Student: The target is the HybE-family [NiFe] hydrogenase assembly chaperone from Pseudomonadota: MIKTNAPTTQNPQSEEPWAPNPAQRLERGFNRIWQTRMQGLPMLHPRVHVQAVGFHKWKYFWLGIIVTPWCMNVILAKGQPSKWKSIPEGRRLHYPFPAGIYDFISVKDRILGEYQMCSLMSPLEEVVSDHDMAVEIAKAALEELMKPEQEPELGEPIPAIQPEVDPETIEKAVETAINRPISRRSFLRPKATQEEQES

The starting nanobody is: DVQLVESGGGLVQPGGSLRLSCAASGFISRNTFMGWFRQAPGKEREFIGTILTKTAKTWYAVSEKGRFTISRDNSKNTLYLQMNSLRPEDTAVYYCARFVFRRGKLAKLYWGQGTLVTVSS

Modelled complex:
């Protein structure tokens, strides 16, 4: 307890020390994965390397994006230790951002440590021309997470024969997301029993 | 959300020039990336280049040799592709595309219907 808080009534916010910013640790870990688990794979972007982008404090977490040759992921990592709850790997979580509710998956990795992630882009598409552009996409994504977005109605264009962009771009993102701990059977049940965090 | 409509395609002689336009209707945030792709019959889609709305910074495919220039008219929500020194190999359907960050979803790439450019004598 903190009865000895000399400054009397505490300021509205917690004063506990935060866990260290995870950016450098994640960069080192993802670089090691690149050199080991990901070597030789065809989805590696030839001009993008590992960089942690925009890690900052948000609520009780460190929030940022990790850019790699194969993925771009939003990361939530331990910030205030007393508020962090260790969650079994593969557990799905729903986090409300101003931009909407995002599905995160908990990760526990011997090299990367513990964090929660939401895939932004996996694999990197050819639209990402180089590393500088990947970083700009990550910065834009972080800004957009914080904006309540008025979602306009998406009308289907009058039925021209669309290129088959949708299947390749989106389904590759989903399939590539599994190249991390792939055989996890965090099989999605329509609802239910996931997310039973307790204190 | 936003509709993308390409125009300006057509038949052009080798060595000629053509400017393609992409009209975007609806709201375009300053964090939007817009770009051009092309696809020749029987071939894979090929990236040409991208522009970021808020800075007008552009990125081009490594294979691009400087004959194509991407620009944008902020006042009209219109993206352009200026193509010079055209060759028969540039014959393709050209598509405008944009990256959308959607509520509760990952980033999404949307495409227009395309405009055909034929380079032939």
């Amino acid at each position: 307890m903190i009865k000895t808080n000399a400054p009397t009534t505490q300021n509205p916010q917690s004063e506990e020390p935060w866990a260290p910013n995870p950016a450098q640790r994640l960069e080192r870990g993802f670089n090691r994965i690149w050199q080991t688990r990901m070597q030789g794979l065809p989805m590696l972007h030839p001009r993008v390397h590992v960089q942690a982008v925009g890690f900052h404090k948000w609520k009780y977490f460190w929030l940022g994006i990790i850019v790699t040759p194969w993925c771009m992921n939003v990361i939530l990592a331990k910030g205030q230790p007393s508020k962090w709850k260790s969650i079994p790997e593969g557990r799905r979580l729903h986090y409300p951002f101003p931009a909407g509710i995002y599905d995160f998956i908990s990760v526990k990795d011997r090299i990367l440590g513990e964090y929660q992630m939401c895939s932004l882009m996996s694999p990197l598409e050819e639209v990402v021309s180089d590393h500088d552009m990947a970083v700009e996409i990550a910065k834009a994504a972080l800004e957009e997470l914080m904006k309540p977005e008025q979602e306009p109605e998406l009308g289907e264009p009058i039925p021209a024969i669309q290129p088959e962009v949708d299947p390749e771009t989106i389904e590759k993102a989903v399939e590539t997301a599994i190249n991390r701990p792939i055989s996890r059977r965090s099989f999605l049940r329509p609802k239910a029993t996931q997310e039973e965090q307790e204190s | 959300d936003v509709q993308l409509v390409e125009s300006g395609g057509g038949l052009v002689q080798p060595g000629g020039s053509l400017r393609l336009s992409c009209a975007a209707s609806g709201f375009i945030s300053r964090n939007t990336f817009m770009g051009w792709f092309r696809q020749a019959p029987g071939k894979e889609r090929e990236f040409i280049g991208t522009i970021l709305t808020k800075t007008a910074k552009t990125w081009y495919a490594v294979s691009e040799k400087g004959r194509f220039t991407i620009s944008r008219d902020n006042s009209k929500n219109t993206l352009y592709l200026q193509m010079n020194s055209l060759r028969p190999e540039d014959t393709a359907v050209y598509y405008c595309a944009r990256f959308v960050f959607r509520r509760g979803k990952l980033a999404k790439l949307y495409w227009g219907q395309g405009t055909l450019v034929t380079v032939s004598s």

Tutor: Every structure and binding outcome here is a computer prediction, not a measurement.

Student: Numbering each chain sequentially, what does T50F in the binder's CDR2 do?

Tutor: The modelled interface deteriorates sharply. T50 rests against target M133. Phenylalanine also reaches target V127, but the binder shifts and its W59 loses a hydrogen bond to target D132. The ring is probably too bulky here.

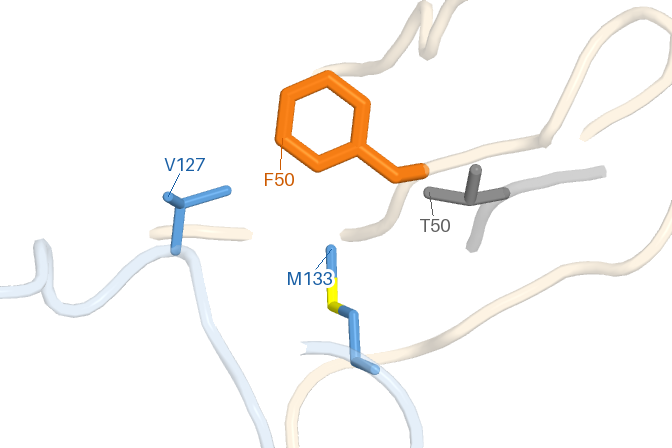
T50F beside target V127 and M133, with the old side chain gray, the new one orange and target residues blue. Here and below, any dashes link polar atoms that lie close in one sampled model; only those that persist from model to model count as bonds in the text.

Student: What about F99L, in CDR3?

Tutor: The modelled interface improves, making this mutant the incumbent, the design that further changes build on. Leucine keeps the ring's contacts with target M121 and V127 and adds I137. Binder R103, A107 and L109 also gain contacts with target E149, M121 and V127, respectively. A smaller hydrophobic side chain may let the loop settle closer.

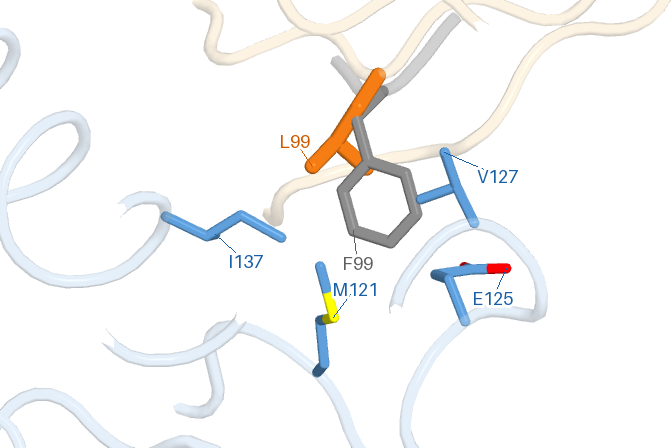
F99L among target M121, E125, V127 and I137.

Student: And R30W in CDR1 with L109F in CDR3?

Tutor: Together they cause a large deterioration. Neither residue at binder position 30 holds a target contact. F109 adds target E125 to leucine's contact with V127, but binder R45 loses its salt bridge to target E126, binder N31 its hydrogen bond to E144, and binder L99 its contact with M121. Crowding by F109 is plausible, though neither change is isolated.

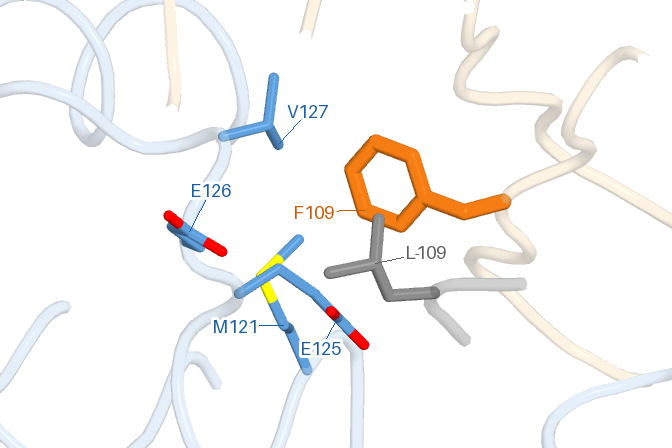
L109F near target M121, E125, E126 and V127.

Student: How does L109H fare alone?

Tutor: The modelled interface deteriorates badly. Histidine gives up leucine's hold on target V127, and although some contacts form elsewhere, binder F37 and R45 both let go of target E126. A polar ring seems a poor partner for valine.

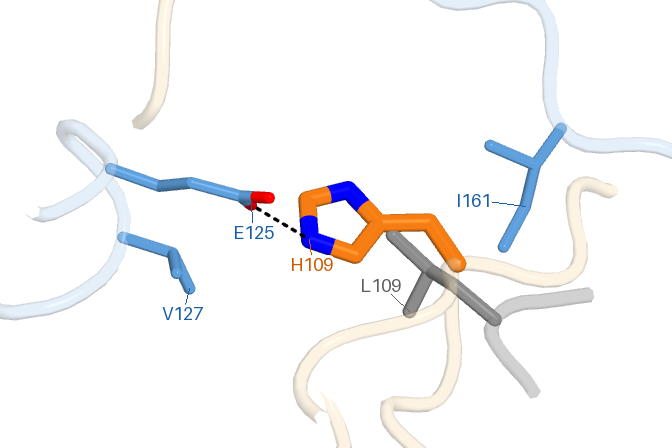
L109H with target E125, V127 and I161.

Student: What happens with L52E and W59P, both in CDR2?

Tutor: The deterioration is severe, leaving no reliably predicted binding arrangement. In the incumbent, L52 grazes target E136, while W59 lies against target M133 and E136 and hydrogen-bonds to D132. Proline can supply neither the broad ring nor that bond, and glutamate may repel E136, so either could be responsible.

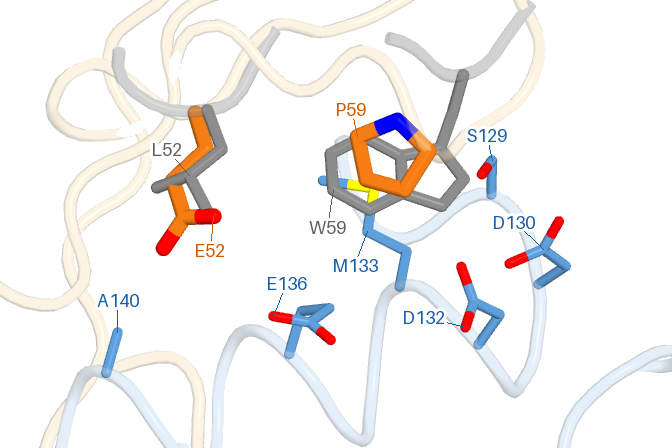
W59P and L52E overlaid on the incumbent's pose, near target D132, M133 and E136.

Student: And G26W with R30K, in CDR1?

Tutor: The modelled interface holds about level, so the incumbent stays. Tryptophan reaches target P152, where glycine had no lasting contact, and binder position 30 remains unengaged. An added contact need not bring a gain.

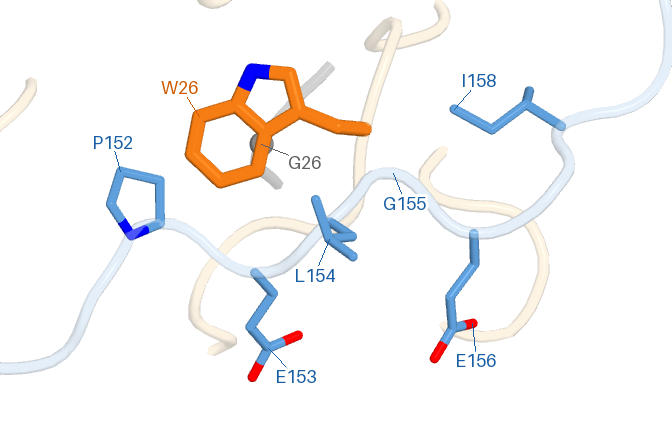
G26W near target P152, E153 and L154.

Student: What do L99Q and R103G do in CDR3?

Tutor: They make the modelled interface deteriorate. Glutamine trades leucine's packing against target M121, V127 and I137 for a hydrogen bond to E125. Glycine forfeits arginine's salt bridge to target E149, and binder R45 loses its bridge too. One hydrogen bond and some new packing elsewhere apparently cannot repay these losses.

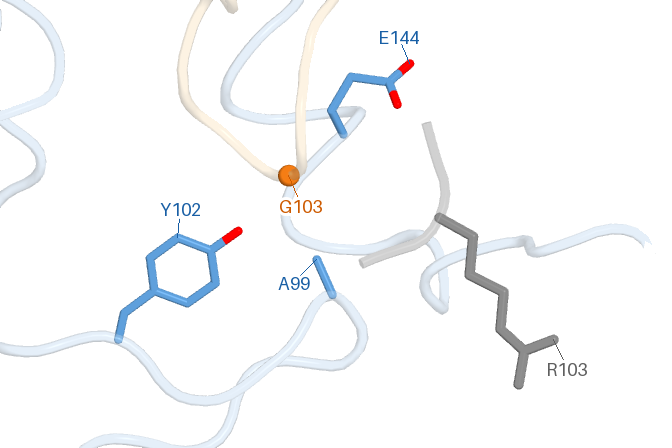
R103G with target A99, Y102 and E144.

Student: How about S29F, in CDR1?

Tutor: It brings a steep deterioration, and the binder can no longer be placed with confidence. Serine only brushes target E153, so the contacts don't explain this. Perhaps the ring disturbs the loop's shape.

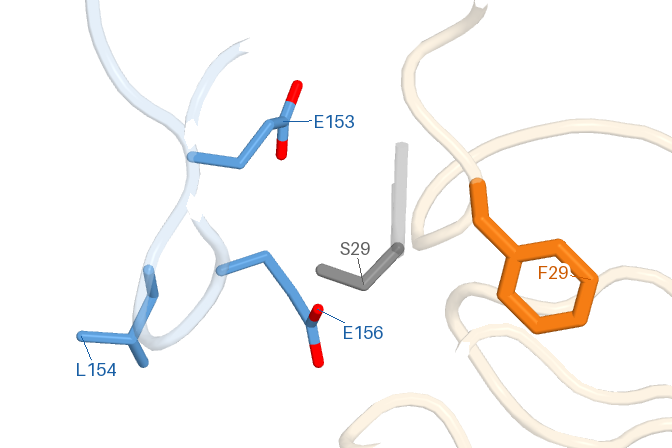
S29F overlaid on the incumbent's pose, near target E153, L154 and E156.

Student: What comes of T55N in CDR2 with R102G in CDR3?

Tutor: This pair improves the modelled interface and joins F99L in the incumbent. The contacts offer no clear reason: binder position 55 has no stable partner before or after, position 102 still just skims target Y102, and binder R103 loses its packing against target E149.

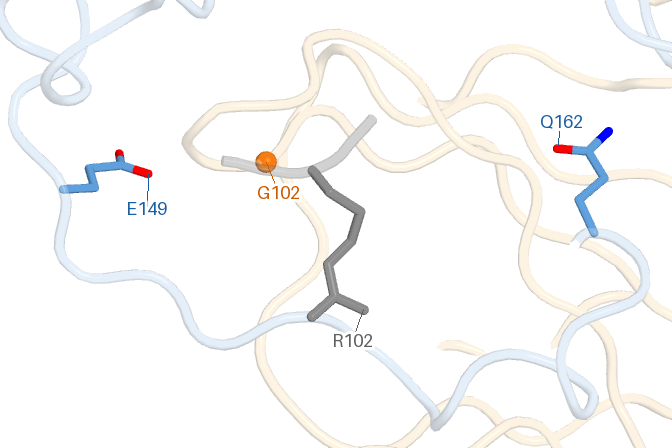
R102G with target E149 and Q162.

Student: And K57Y, in CDR2?

Tutor: The modelled interface deteriorates. Lysine pairs with the negative charge of target D132, whereas tyrosine finds no lasting partner, and binder W59 loses its bond to D132 as well. The salt bridge probably helps position this loop.

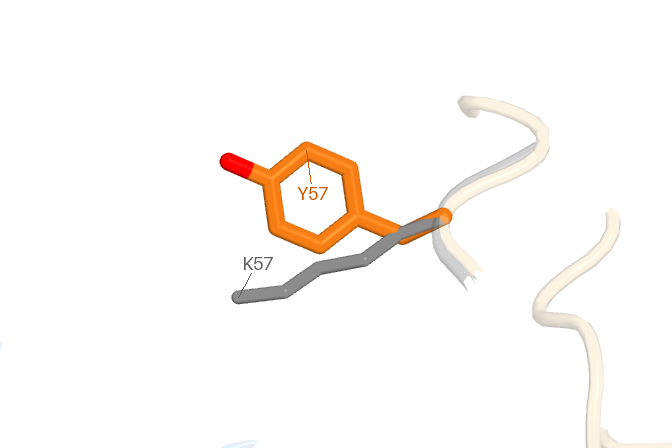
K57Y, with no target residue near enough to draw.

Student: What about W59N with L109R?

Tutor: This mutant's modelled interface deteriorates drastically, with no dependable placement of the binder. The incumbent's W59 contacts target D132, M133 and E136, and its L109 meets target E125 and V127. Polar replacements presumably undo packing at both sites, but their shares cannot be separated.

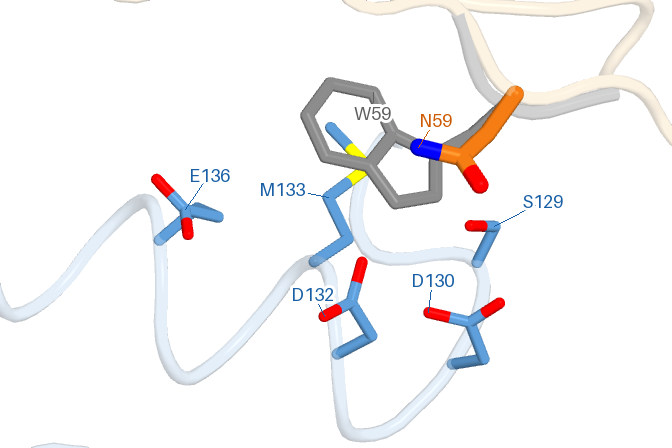
W59N overlaid on the incumbent's pose, near target D132, M133 and E136.

Student: How does A107D in CDR3 do?

Tutor: It causes a deterioration. Alanine nestles against target L120 and M121, while aspartate holds neither, probably because its charge is unwelcome on that hydrophobic strand. Binder F101 also leaves L120, and binder R45 loses its salt bridge.

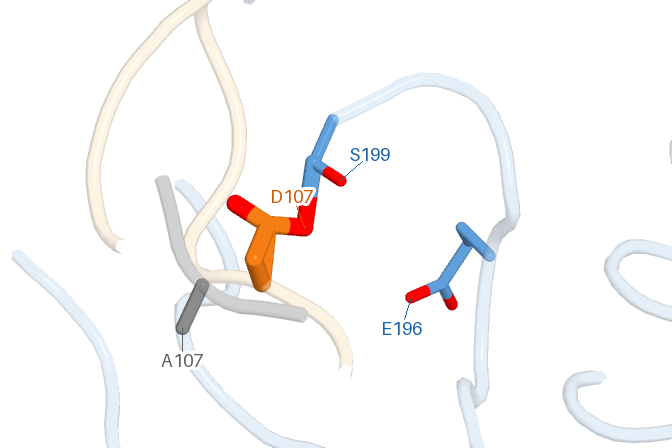
A107D with target E196 and S199.

Student: And F33D in CDR1 with G102D in CDR3?

Tutor: The modelled interface deteriorates greatly, and no trustworthy arrangement emerges. Binder F33 covers E136, I137 and A140 on a target helix, while binder G102 hardly meets the target. Swapping that ring for an acid beside E136 looks the likelier cause, though neither change is tested alone.

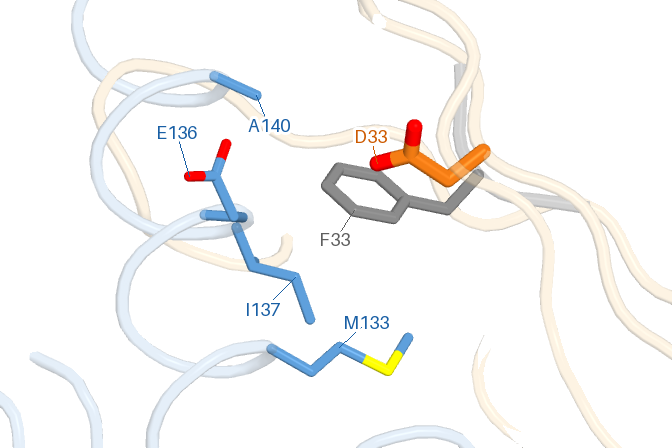
F33D overlaid on the incumbent's pose, near target M133, E136, I137 and A140.

Student: What do K105R and A107T give in CDR3?

Tutor: The modelled interface is about as good as before, and neither change is kept. Binder position 105 stays unengaged. T107 retains contact with target M121 and forms a backbone-to-backbone hydrogen bond with L120, though binder F101 slips off L120. A small neutral residue seems acceptable here.

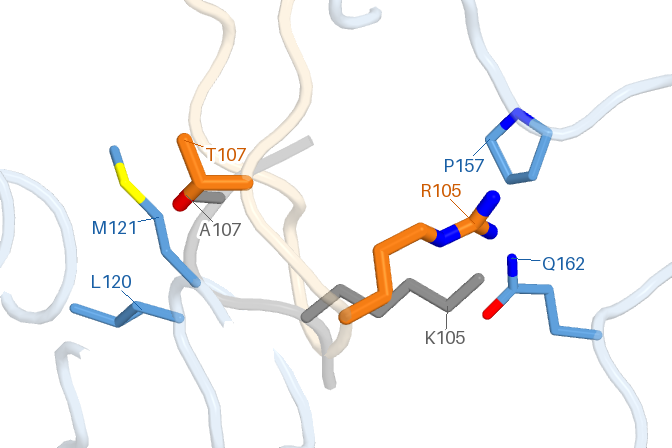
A107T and K105R with target L120, M121, P157 and Q162.

Student: What about F33Y?

Tutor: A large deterioration follows. Tyrosine hydrogen-bonds to the backbone of target E136 and I137, but its packing moves from A140 to M133. Binder F101 also loses target A140, and binder W59 its bond to D132. Accommodating the hydroxyl appears to displace the binder along the helix.

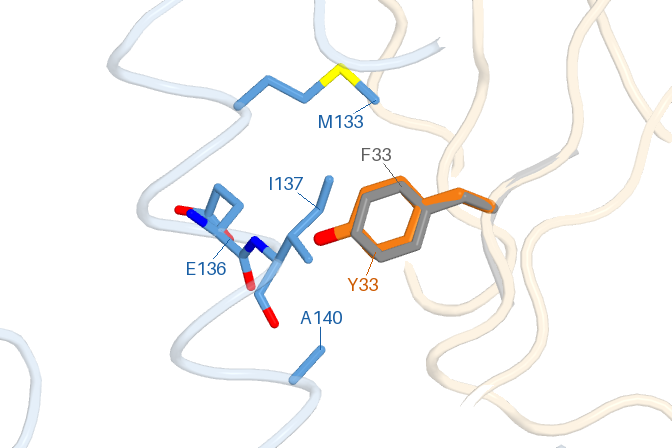
F33Y against target M133, E136, I137 and A140.

Student: And G102R with L106P, in CDR3?

Tutor: With these the modelled interface improves, and both are kept. The restored arginine makes a backbone-mediated hydrogen bond with target Y102, which glycine only skimmed. Proline gives up leucine's packing against target V74, Y102, C118 and L120, merely brushing S119 and L120, while binder V100 gains target L154. Proline may stiffen the loop usefully, but neither change can take sole credit.

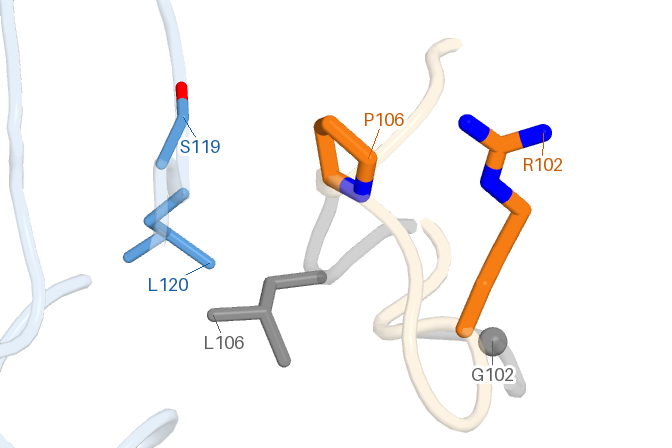
L106P and G102R near target S119 and L120.

Student: Which design ranks highest overall?

Tutor: That mutant, which differs from the start by T55N, F99L and L106P. Its interface is confidently predicted and greatly improved over the starting one. Its sequence is: DVQLVESGGGLVQPGGSLRLSCAASGFISRNTFMGWFRQAPGKEREFIGTILTKNAKTWYAVSEKGRFTISRDNSKNTLYLQMNSLRPEDTAVYYCARLVFRRGKPAKLYWGQGTLVTVSS

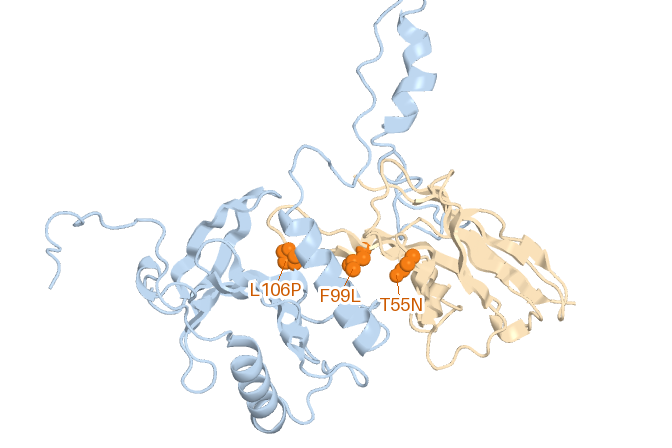
The whole final complex, with the target pale blue, the binder pale orange and side chains differing from the start as orange spheres.

Student: So what does this target want from a binder?

Tutor: The predictions favor closely fitted hydrophobic contacts. Binder aromatics F33, W59 and F101 cover the target helix from D132 to E144. Leucines at binder 99 and 109, with framework F37 and F47, gather around target V127. Small neutral residues suit binder 50, beside target M133, and binder 107, beside the target's L120 and M121 strand.

Around that core, they favor partners for the target's acids: binder R45 for E126, K57 for D132, K54 for E143, and N31 for E143 and E144.

They disfavor big rings at binder 29 and 50, a hydroxyl on the ring at 33, losing the lysine at 57, an acid at 107 and polar residues at 109. A new contact is worth little in these models if making it dislodges established ones.